# Shaping an antibody Fv against a DUF982 domain-containing protein

The target, a DUF982 domain-containing protein: MPNTAAKLEPVVSTLAFFPLASRRDMVRGAAVTLDRLQGNDATIYWRATCRQLGAELLDLGCPEDVMRGEIMNFQDAVQMELMWLHRNEEARG

The starting Fv, with heavy (HC) and light (LC) variable domains: VH: QVQLVQSGAEVKKPGASVKVSCKASGYTFTNDLMHWVRQAPGQGLEWMGYIAPGSGNAKYNEKFRGKATMTSDTSASTAYMELSSLRSDDTAVYYCARALDFDMYFIYWGQGTTVTVSS VL: DIVMTQSPSTLSASVGDRVTITCKASQDISDTLAWYQQKPGKAPKLLISDATSLQSGVPSRFSGSGSGTEFTLTISSLQPDDFATYFCQQHSINTATFGQGTKLEIK

Computed backbone of the complex, before any changes:
Amino acid sequence: MPNTAAKLEPVVSTLAFFPLASRRDMVRGAAVTLDRLQGNDATIYWRATCRQLGAELLDLGCPEDVMRGEIMNFQDAVQMELMWLHRNEEARG
Amino acid sequence: QVQLVQSGAEVKKPGASVKVSCKASGYTFTNDLMHWVRQAPGQGLEWMGYIAPGSGNAKYNEKFRGKATMTSDTSASTAYMELSSLRSDDTAVYYCARALDFDMYFIYWGQGTTVTVSS
Amino acid sequence: DIVMTQSPSTLSASVGDRVTITCKASQDISDTLAWYQQKPGKAPKLLISDATSLQSGVPSRFSGSGSGTEFTLTISSLQPDDFATYFCQQHSINTATFGQGTKLEIK
Repeated sequence: MPNTAAKLEPVVSTLAFFPLASRRDMVRGAAVTLDRLQGNDATIYWRATCRQLGAELLDLGCPEDVMRGEIMNFQDAVQMELMWLHRNEEARG
Repeated sequence: QVQLVQSGAEVKKPGASVKVSCKASGYTFTNDLMHWVRQAPGQGLEWMGYIAPGSGNAKYNEKFRGKATMTSDTSASTAYMELSSLRSDDTAVYYCARALDFDMYFIYWGQGTTVTVSS
Repeated sequence: DIVMTQSPSTLSASVGDRVTITCKASQDISDTLAWYQQKPGKAPKLLISDATSLQSGVPSRFSGSGSGTEFTLTISSLQPDDFATYFCQQHSINTATFGQGTKLEIK
């Protein structure tokens, strides 16, 4: 059993295994990618990423309401990380 | 049924402030951003910014930075927008609006709150 | 900042007419464009997202087309309920920008 299965909480059912926002590898990876993309390319990447993650959660049996909450929290975490990368500025690409 | 119910019309004098509320029901309040959009008399629509209710993080259209402050109270499922140092050109209808998509288009709208700034 | 420009500003038409409204973006926004209908004293109502995706409950006489920088809203057979002001809105960047509106009036 991987002892690194992060943040698996008792309330997490077989249908929702990890808070996405706690996956630092995913949050940082998305922020770094957004930071290097420009304009419309960043928007396309973000739409695709969020829709893909949402679809994967639904395929795992996550209720839609729970999936939406997970994606919202992930977006907040990514935006916080992106702001840190830019320090006091919105994304600079 | 998703509903966004806003506070009533306000009449204010220049220099005052106003706080508009938007009470949400019919969905999990923290699942979506809450946006604010204004419409000056006879004019088009202008996006002002949003609040992420769960975290309290807000993003502002640069035009309204320093003018508008967006907050929320998750226990009341209510978003707030405060306008400071009111001027006559702040006279408008102010809408809260909910998007289901991170692409920022708005499916659900409050009924609007008219703020009139006059001496 | 993206500027959204609609044409015409005002359009006069009769019930049964086919009408088109054009929206131009100042830069490529792919298909990330929405259309709204607004009647006096009411909040806007979303008609179309992603340039062509009809919102649930919106009559099929409404359709959208376009990508990149030019987009159209078409009403195939105008009904009395369709006289209103129409706005386009970009949803491509982490902001939202509306066109200035097109008022559709009875002829």

The site is helical. It includes the target's basic R47, R51 and R68, acidic D65 and D76, and nonpolar C50, I71 and M72. Binder residues are marked HC or LC, and numbering runs sequentially along each chain instead of following an antibody scheme.

None of these binders has been made or assayed; all structures and binding effects are predictions. Each mutant is built on and compared with the current lead, the best design so far.

## CDR-H2 and the arginine-rich patch

HC S55, in CDR-H2, hydrogen-bonds to target D76. What does HC S55->H do?

The mutant is predicted to bind worse and is set aside. Its placement on the target is uncertain, but a bulky ring may be unable to reproduce the bond made by serine's small hydroxyl.

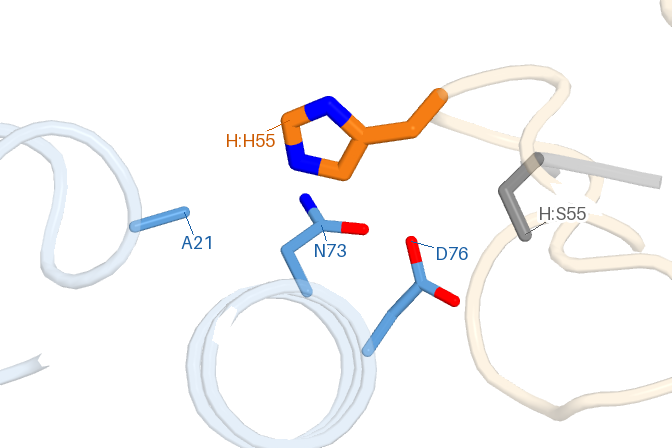
HC S55->H near target A21, N73 and D76, with the old side chain gray, the new one orange and target residues blue. Throughout, dashed lines are the polar contacts of just the one model drawn; the description keeps to bonds found in a majority of the models.

HC F102, in CDR-H3, rests against target C50 and I71, while LC D50, in CDR-L2, forms salt bridges with target R47 and R51. How does HC F102->D / LC D50->Y fare?

The pair is predicted to be severely damaging, and no reliable complex emerges. Putting a charge on a nonpolar patch and removing the arginines' acidic partner could both be costly, though their effects cannot be separated.

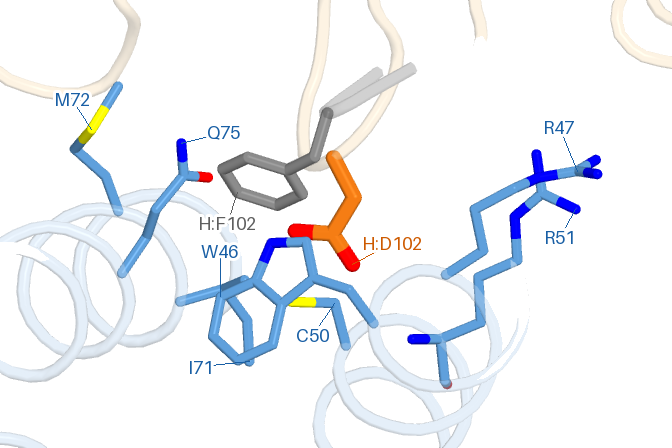
HC F102->D, overlaid on the current lead's pose, among target R47, C50, R51 and I71.

HC K59, in CDR-H2, has no consistent contact with the target. Does HC K59->Y change anything?

Predicted binding stays about the same, so lysine remains. The tyrosine reaches target Q79 and M83, and LC N94 gains a hydrogen bond to target Q79. Added contacts evidently need not bring a net benefit.

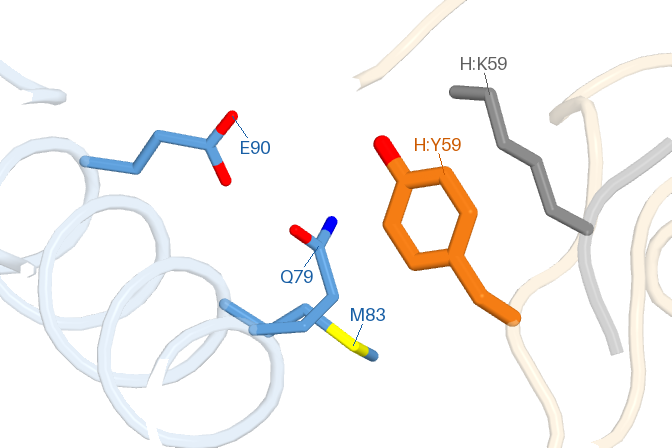
HC K59->Y beside target Q79, M83 and E90.

What happens when HC S55->N puts an amide in place of the hydroxyl that bonds to target D76?

This replacement is predicted to diminish binding greatly, leaving no dependable pose. Asparagine and histidine can both donate hydrogen bonds, so serine's advantage probably lies in its size and geometry.

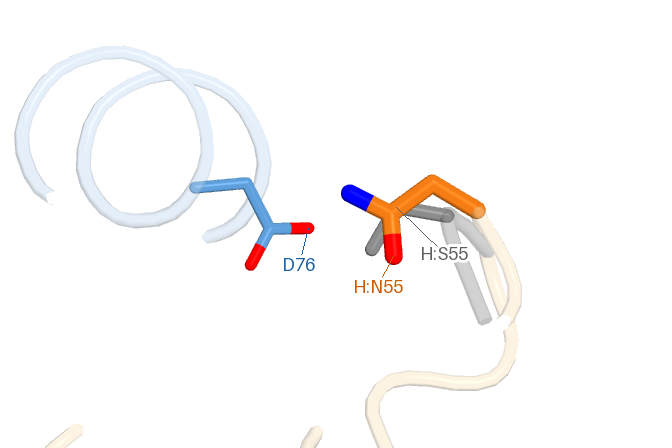
HC S55->N, overlaid on the current lead's pose, next to target D76.

LC T32, in CDR-L1, lies against target R47. What is the effect of LC T32->E?

The Fv is predicted to bind worse, and its contacts cannot be assigned with confidence. LC D31 and LC D50 already pair with that arginine, so another acid may mostly add crowding and repulsion.

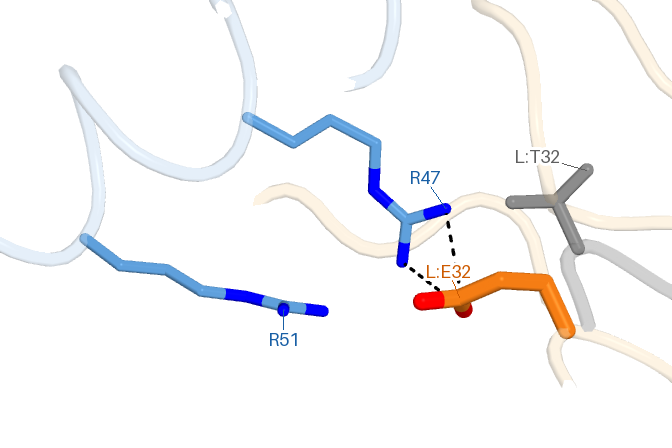
LC T32->E near target R47 and R51.

## The heavy-chain loops around target R68, M72 and D76

HC L33, in CDR-H1, packs against target M72. How does the isomeric replacement HC L33->I compare?

It is predicted to be damaging. There is no trustworthy pose to inspect, but isoleucine's particular shape may fit poorly despite its similar hydrophobicity.

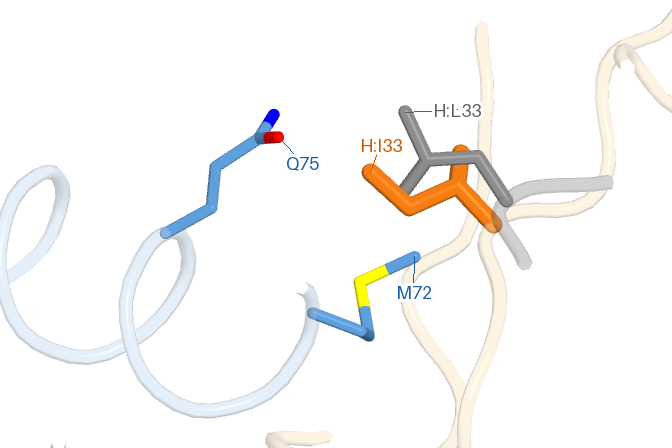
HC L33->I, overlaid on the current lead's pose, with target M72 and Q75.

HC D101, in CDR-H3, only grazes target R68. What follows from HC D101->Q?

The replacement is predicted to be tolerated without benefit and is not kept. Glutamine hydrogen-bonds to the backbone of target R68 and packs against target R68 and I71, while the LC gains hydrogen bonds to target T43 and Q79. Losses may cancel these gains, among them the HC L100 backbone bond to target R68 and the LC D31 salt bridge to target R47.

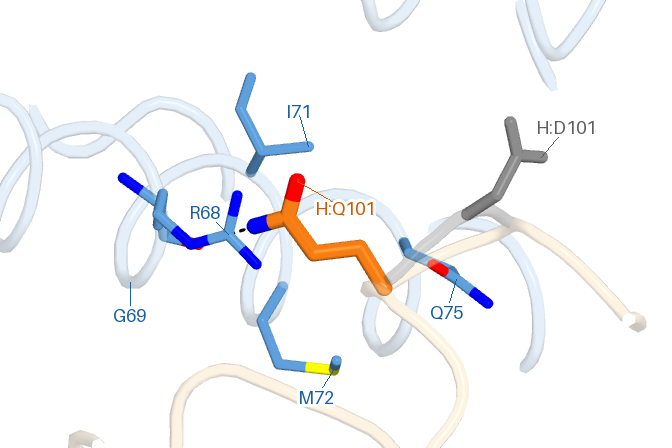
HC D101->Q near target R68, G69 and I71, with the earlier binder overlaid on the new pose.

How does HC L33->V, which shortens the side chain touching target M72, turn out?

This mutant is predicted to bind about as well as the current lead, which stays in place. Valine still reaches target M72. Since it is also beta-branched, branching alone cannot explain the isoleucine result.

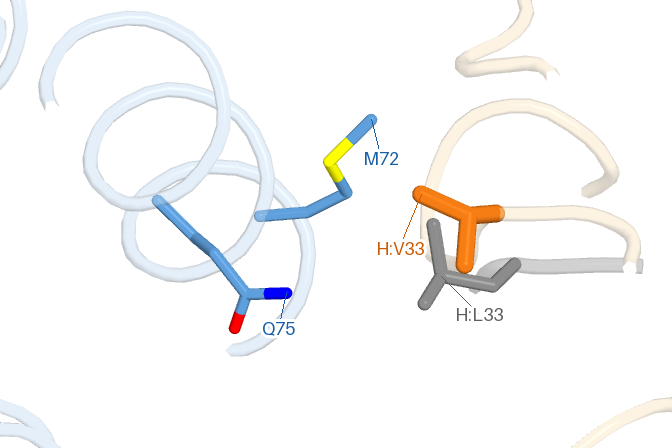
HC L33->V beside target M72 and Q75.

HC A52, in CDR-H2, makes marginal contact with target D76. What comes of HC A52->F?

Phenylalanine is predicted to diminish binding, and the bound arrangement is unclear. A large nonpolar ring may crowd target D76 where it meets HC S55.

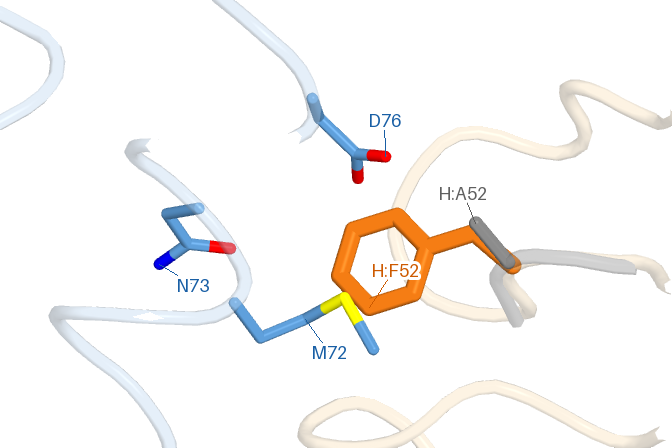
HC A52->F, overlaid on the current lead's pose, near target M72, N73 and D76.

## The light-chain loops near target Q79 and N40

LC N94, in CDR-L3, lightly brushes target Q79. How does the design respond to LC N94->P?

It is predicted to bind worse, with no well-defined pose. Proline removes both the side-chain amide and the backbone NH, and its rigidity may distort the loop.

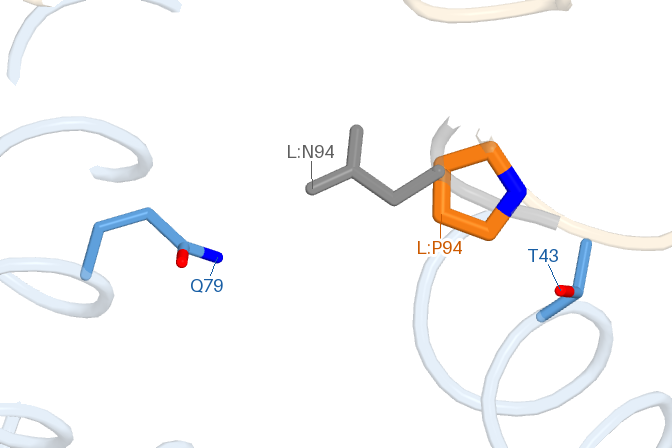
LC N94->P with target T43 and Q79.

LC I29, in CDR-L1, scarcely reaches target N40. What does LC I29->S do?

It is predicted to boost binding greatly, and this mutant becomes the current lead. Serine itself still hardly meets target N40. Elsewhere, HC N31 gains packing against target G69, HC F102 reaches target M67 and LC N94 hydrogen-bonds to target Q79, while HC D103 loses its salt bridge to target R47. Local contacts do not explain the gain; an altered loop may let the whole Fv settle differently.

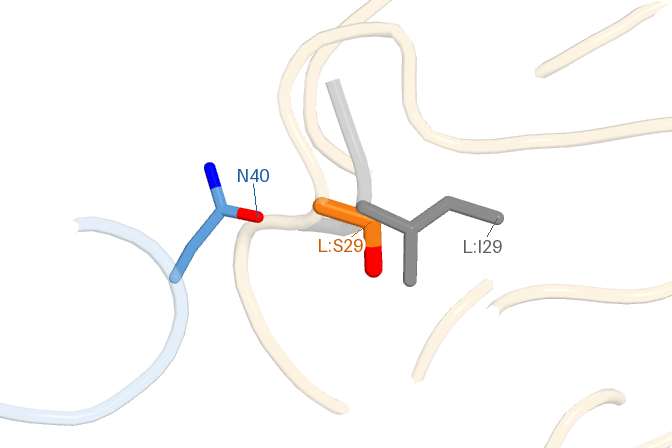
LC I29->S near target N40.

## CDR-H3, CDR-H1 and CDR-L3 across the helices

In the current lead, HC L100 of CDR-H3 has only a glancing contact with target R68. How does HC L100->F fare?

The mutant is predicted to bind far worse. The ring engages target R68 no more closely, while LC T32 and LC I93 lose their packing against target T43 and LC N94 loses its bond to target Q79. The extra bulk may shift how the LC sits.

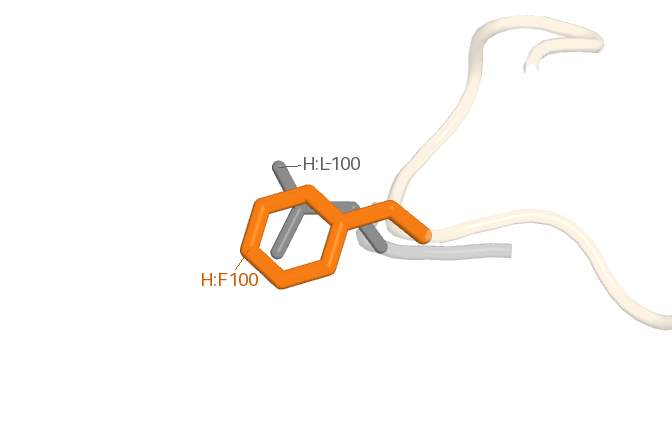
HC L100->F, with no target residue close enough to be drawn.

HC L33 still leans on target M72. What is the result of HC L33->Y?

Tyrosine is predicted to be advantageous and joins LC S29 in the current lead. It retains the contact with target M72 and extends to target Q75, while HC N57 gains packing against target M80. A flat ring with a polar tip plausibly suits this partly nonpolar, partly polar surface.

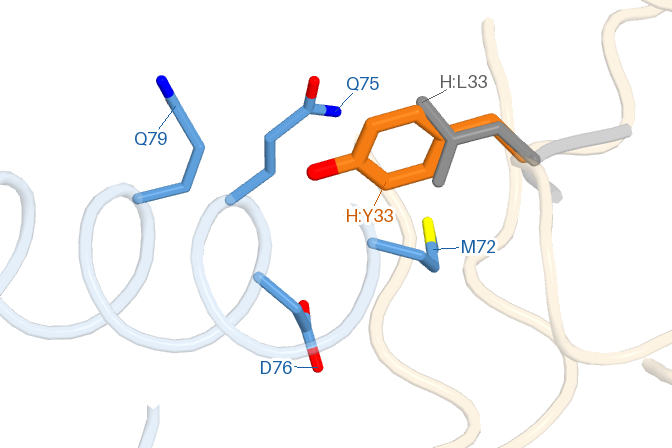
HC L33->Y among target M72, Q75, D76 and Q79.

HC F102 now nestles against target C50, R51, M67 and I71. Does HC F102->W make a difference?

Predicted binding is essentially unchanged, so phenylalanine stays. Tryptophan touches the same residues, and HC D103 loses its salt bridge to target R51. The smaller ring may already cover this patch adequately.

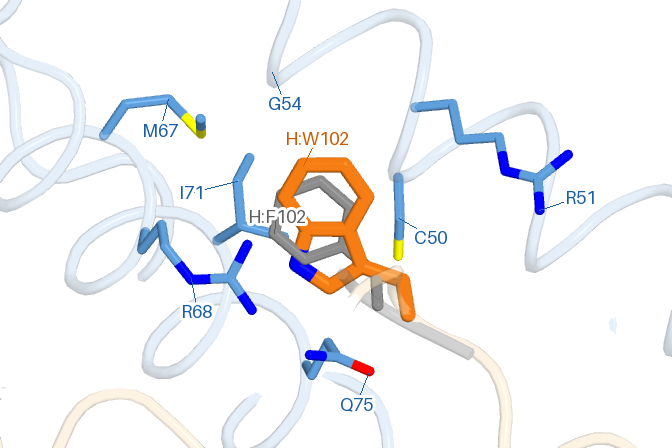
HC F102->W among target C50, R51, M67 and I71.

HC D32, in CDR-H1, pairs with target R68 in the starting design but now merely skims target M72. LC I93, in CDR-L3, contacts target L34, A42, T43 and W46. What does HC D32->Y / LC I93->F bring?

The double mutant is predicted to bind better and becomes the current lead. HC Y32 lies along target R68 and hydrogen-bonds to it, although HC D101 loses its salt bridge to that arginine. LC F93 packs against target L34, A42, W46 and L82, and its backbone hydrogen-bonds to target T43. Either ring may improve the fit, but neither can be credited alone.

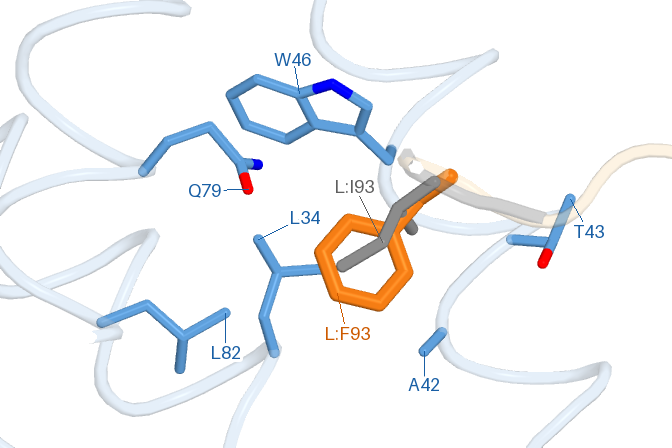
LC I93->F among target L34, A42, T43, W46 and L82.

With those rings in place, HC F102 still meets target C50, R51, M67 and I71. How does HC F102->W behave in this setting?

Again it is predicted to be tolerated, with no advantage, and is not adopted. Tryptophan keeps target C50, R51 and I71 but loses target M67, suggesting that its larger ring adds no useful packing.

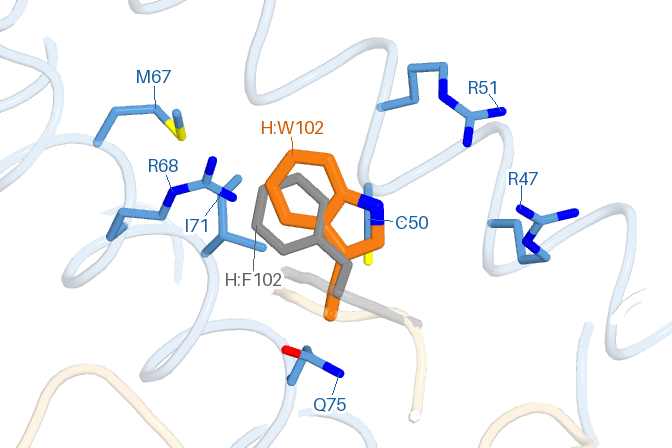
HC F102->W with target R47, C50, R51, M67 and I71.

HC Y33 spans target M72 and Q75. What happens with HC Y33->W?

The replacement is predicted to diminish binding, so tyrosine is retained. Tryptophan touches the same residues, and LC S30 gains a hydrogen bond to target N40. These contacts do not account for the decline; the wider ring or missing hydroxyl may matter.

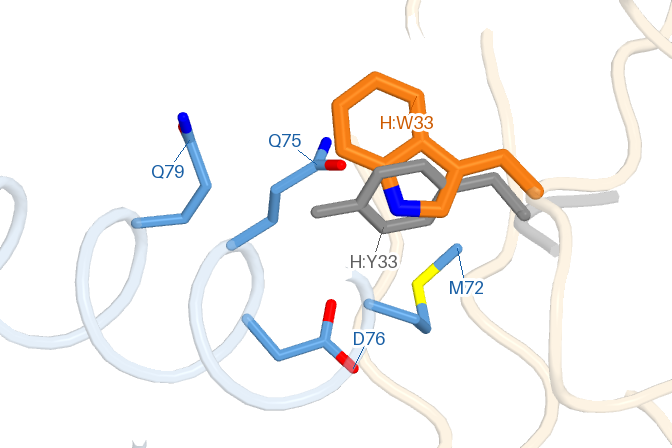
HC Y33->W beside target M72, Q75, D76 and Q79.

## What the target wants from a binder

The best design overall carries HC D32->Y / HC L33->Y / LC I29->S / LC I93->F and is predicted to bind far better than the starting Fv.

Its sequence: VH: QVQLVQSGAEVKKPGASVKVSCKASGYTFTNYYMHWVRQAPGQGLEWMGYIAPGSGNAKYNEKFRGKATMTSDTSASTAYMELSSLRSDDTAVYYCARALDFDMYFIYWGQGTTVTVSS VL: DIVMTQSPSTLSASVGDRVTITCKASQDSSDTLAWYQQKPGKAPKLLISDATSLQSGVPSRFSGSGSGTEFTLTISSLQPDDFATYFCQQHSFNTATFGQGTKLEIK

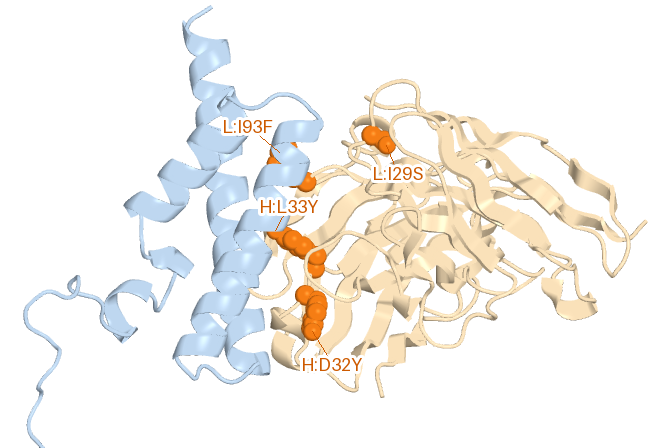
The whole final complex, with the target pale blue, the binder pale orange and side chains that differ from the start as orange spheres.

The predictions favor aromatic packing across the helices: phenylalanine or tryptophan at HC 102 against target C50 and I71, and tyrosine at HC 33 against target M72 and Q75. HC Y32 on target R68 and LC F93 near target W46 are favored as a pair. Serine is strongly preferred to isoleucine at LC 29, probably for an indirect reason.

Polar side chains complete the modelled interface. The acids HC D103 and LC D50 meet the target's R47 and R51 patch, HC T28 and HC N31 bond to target D65, HC S55 and HC N57 to target D76, and LC N94 to target Q79.

The predictions also favor keeping HC 52 and HC 55 small. They argue against phenylalanine at HC 100, isoleucine or tryptophan at HC 33, glutamate at LC 32, proline at LC 94, and giving up the HC F102 ring and LC D50 charge together.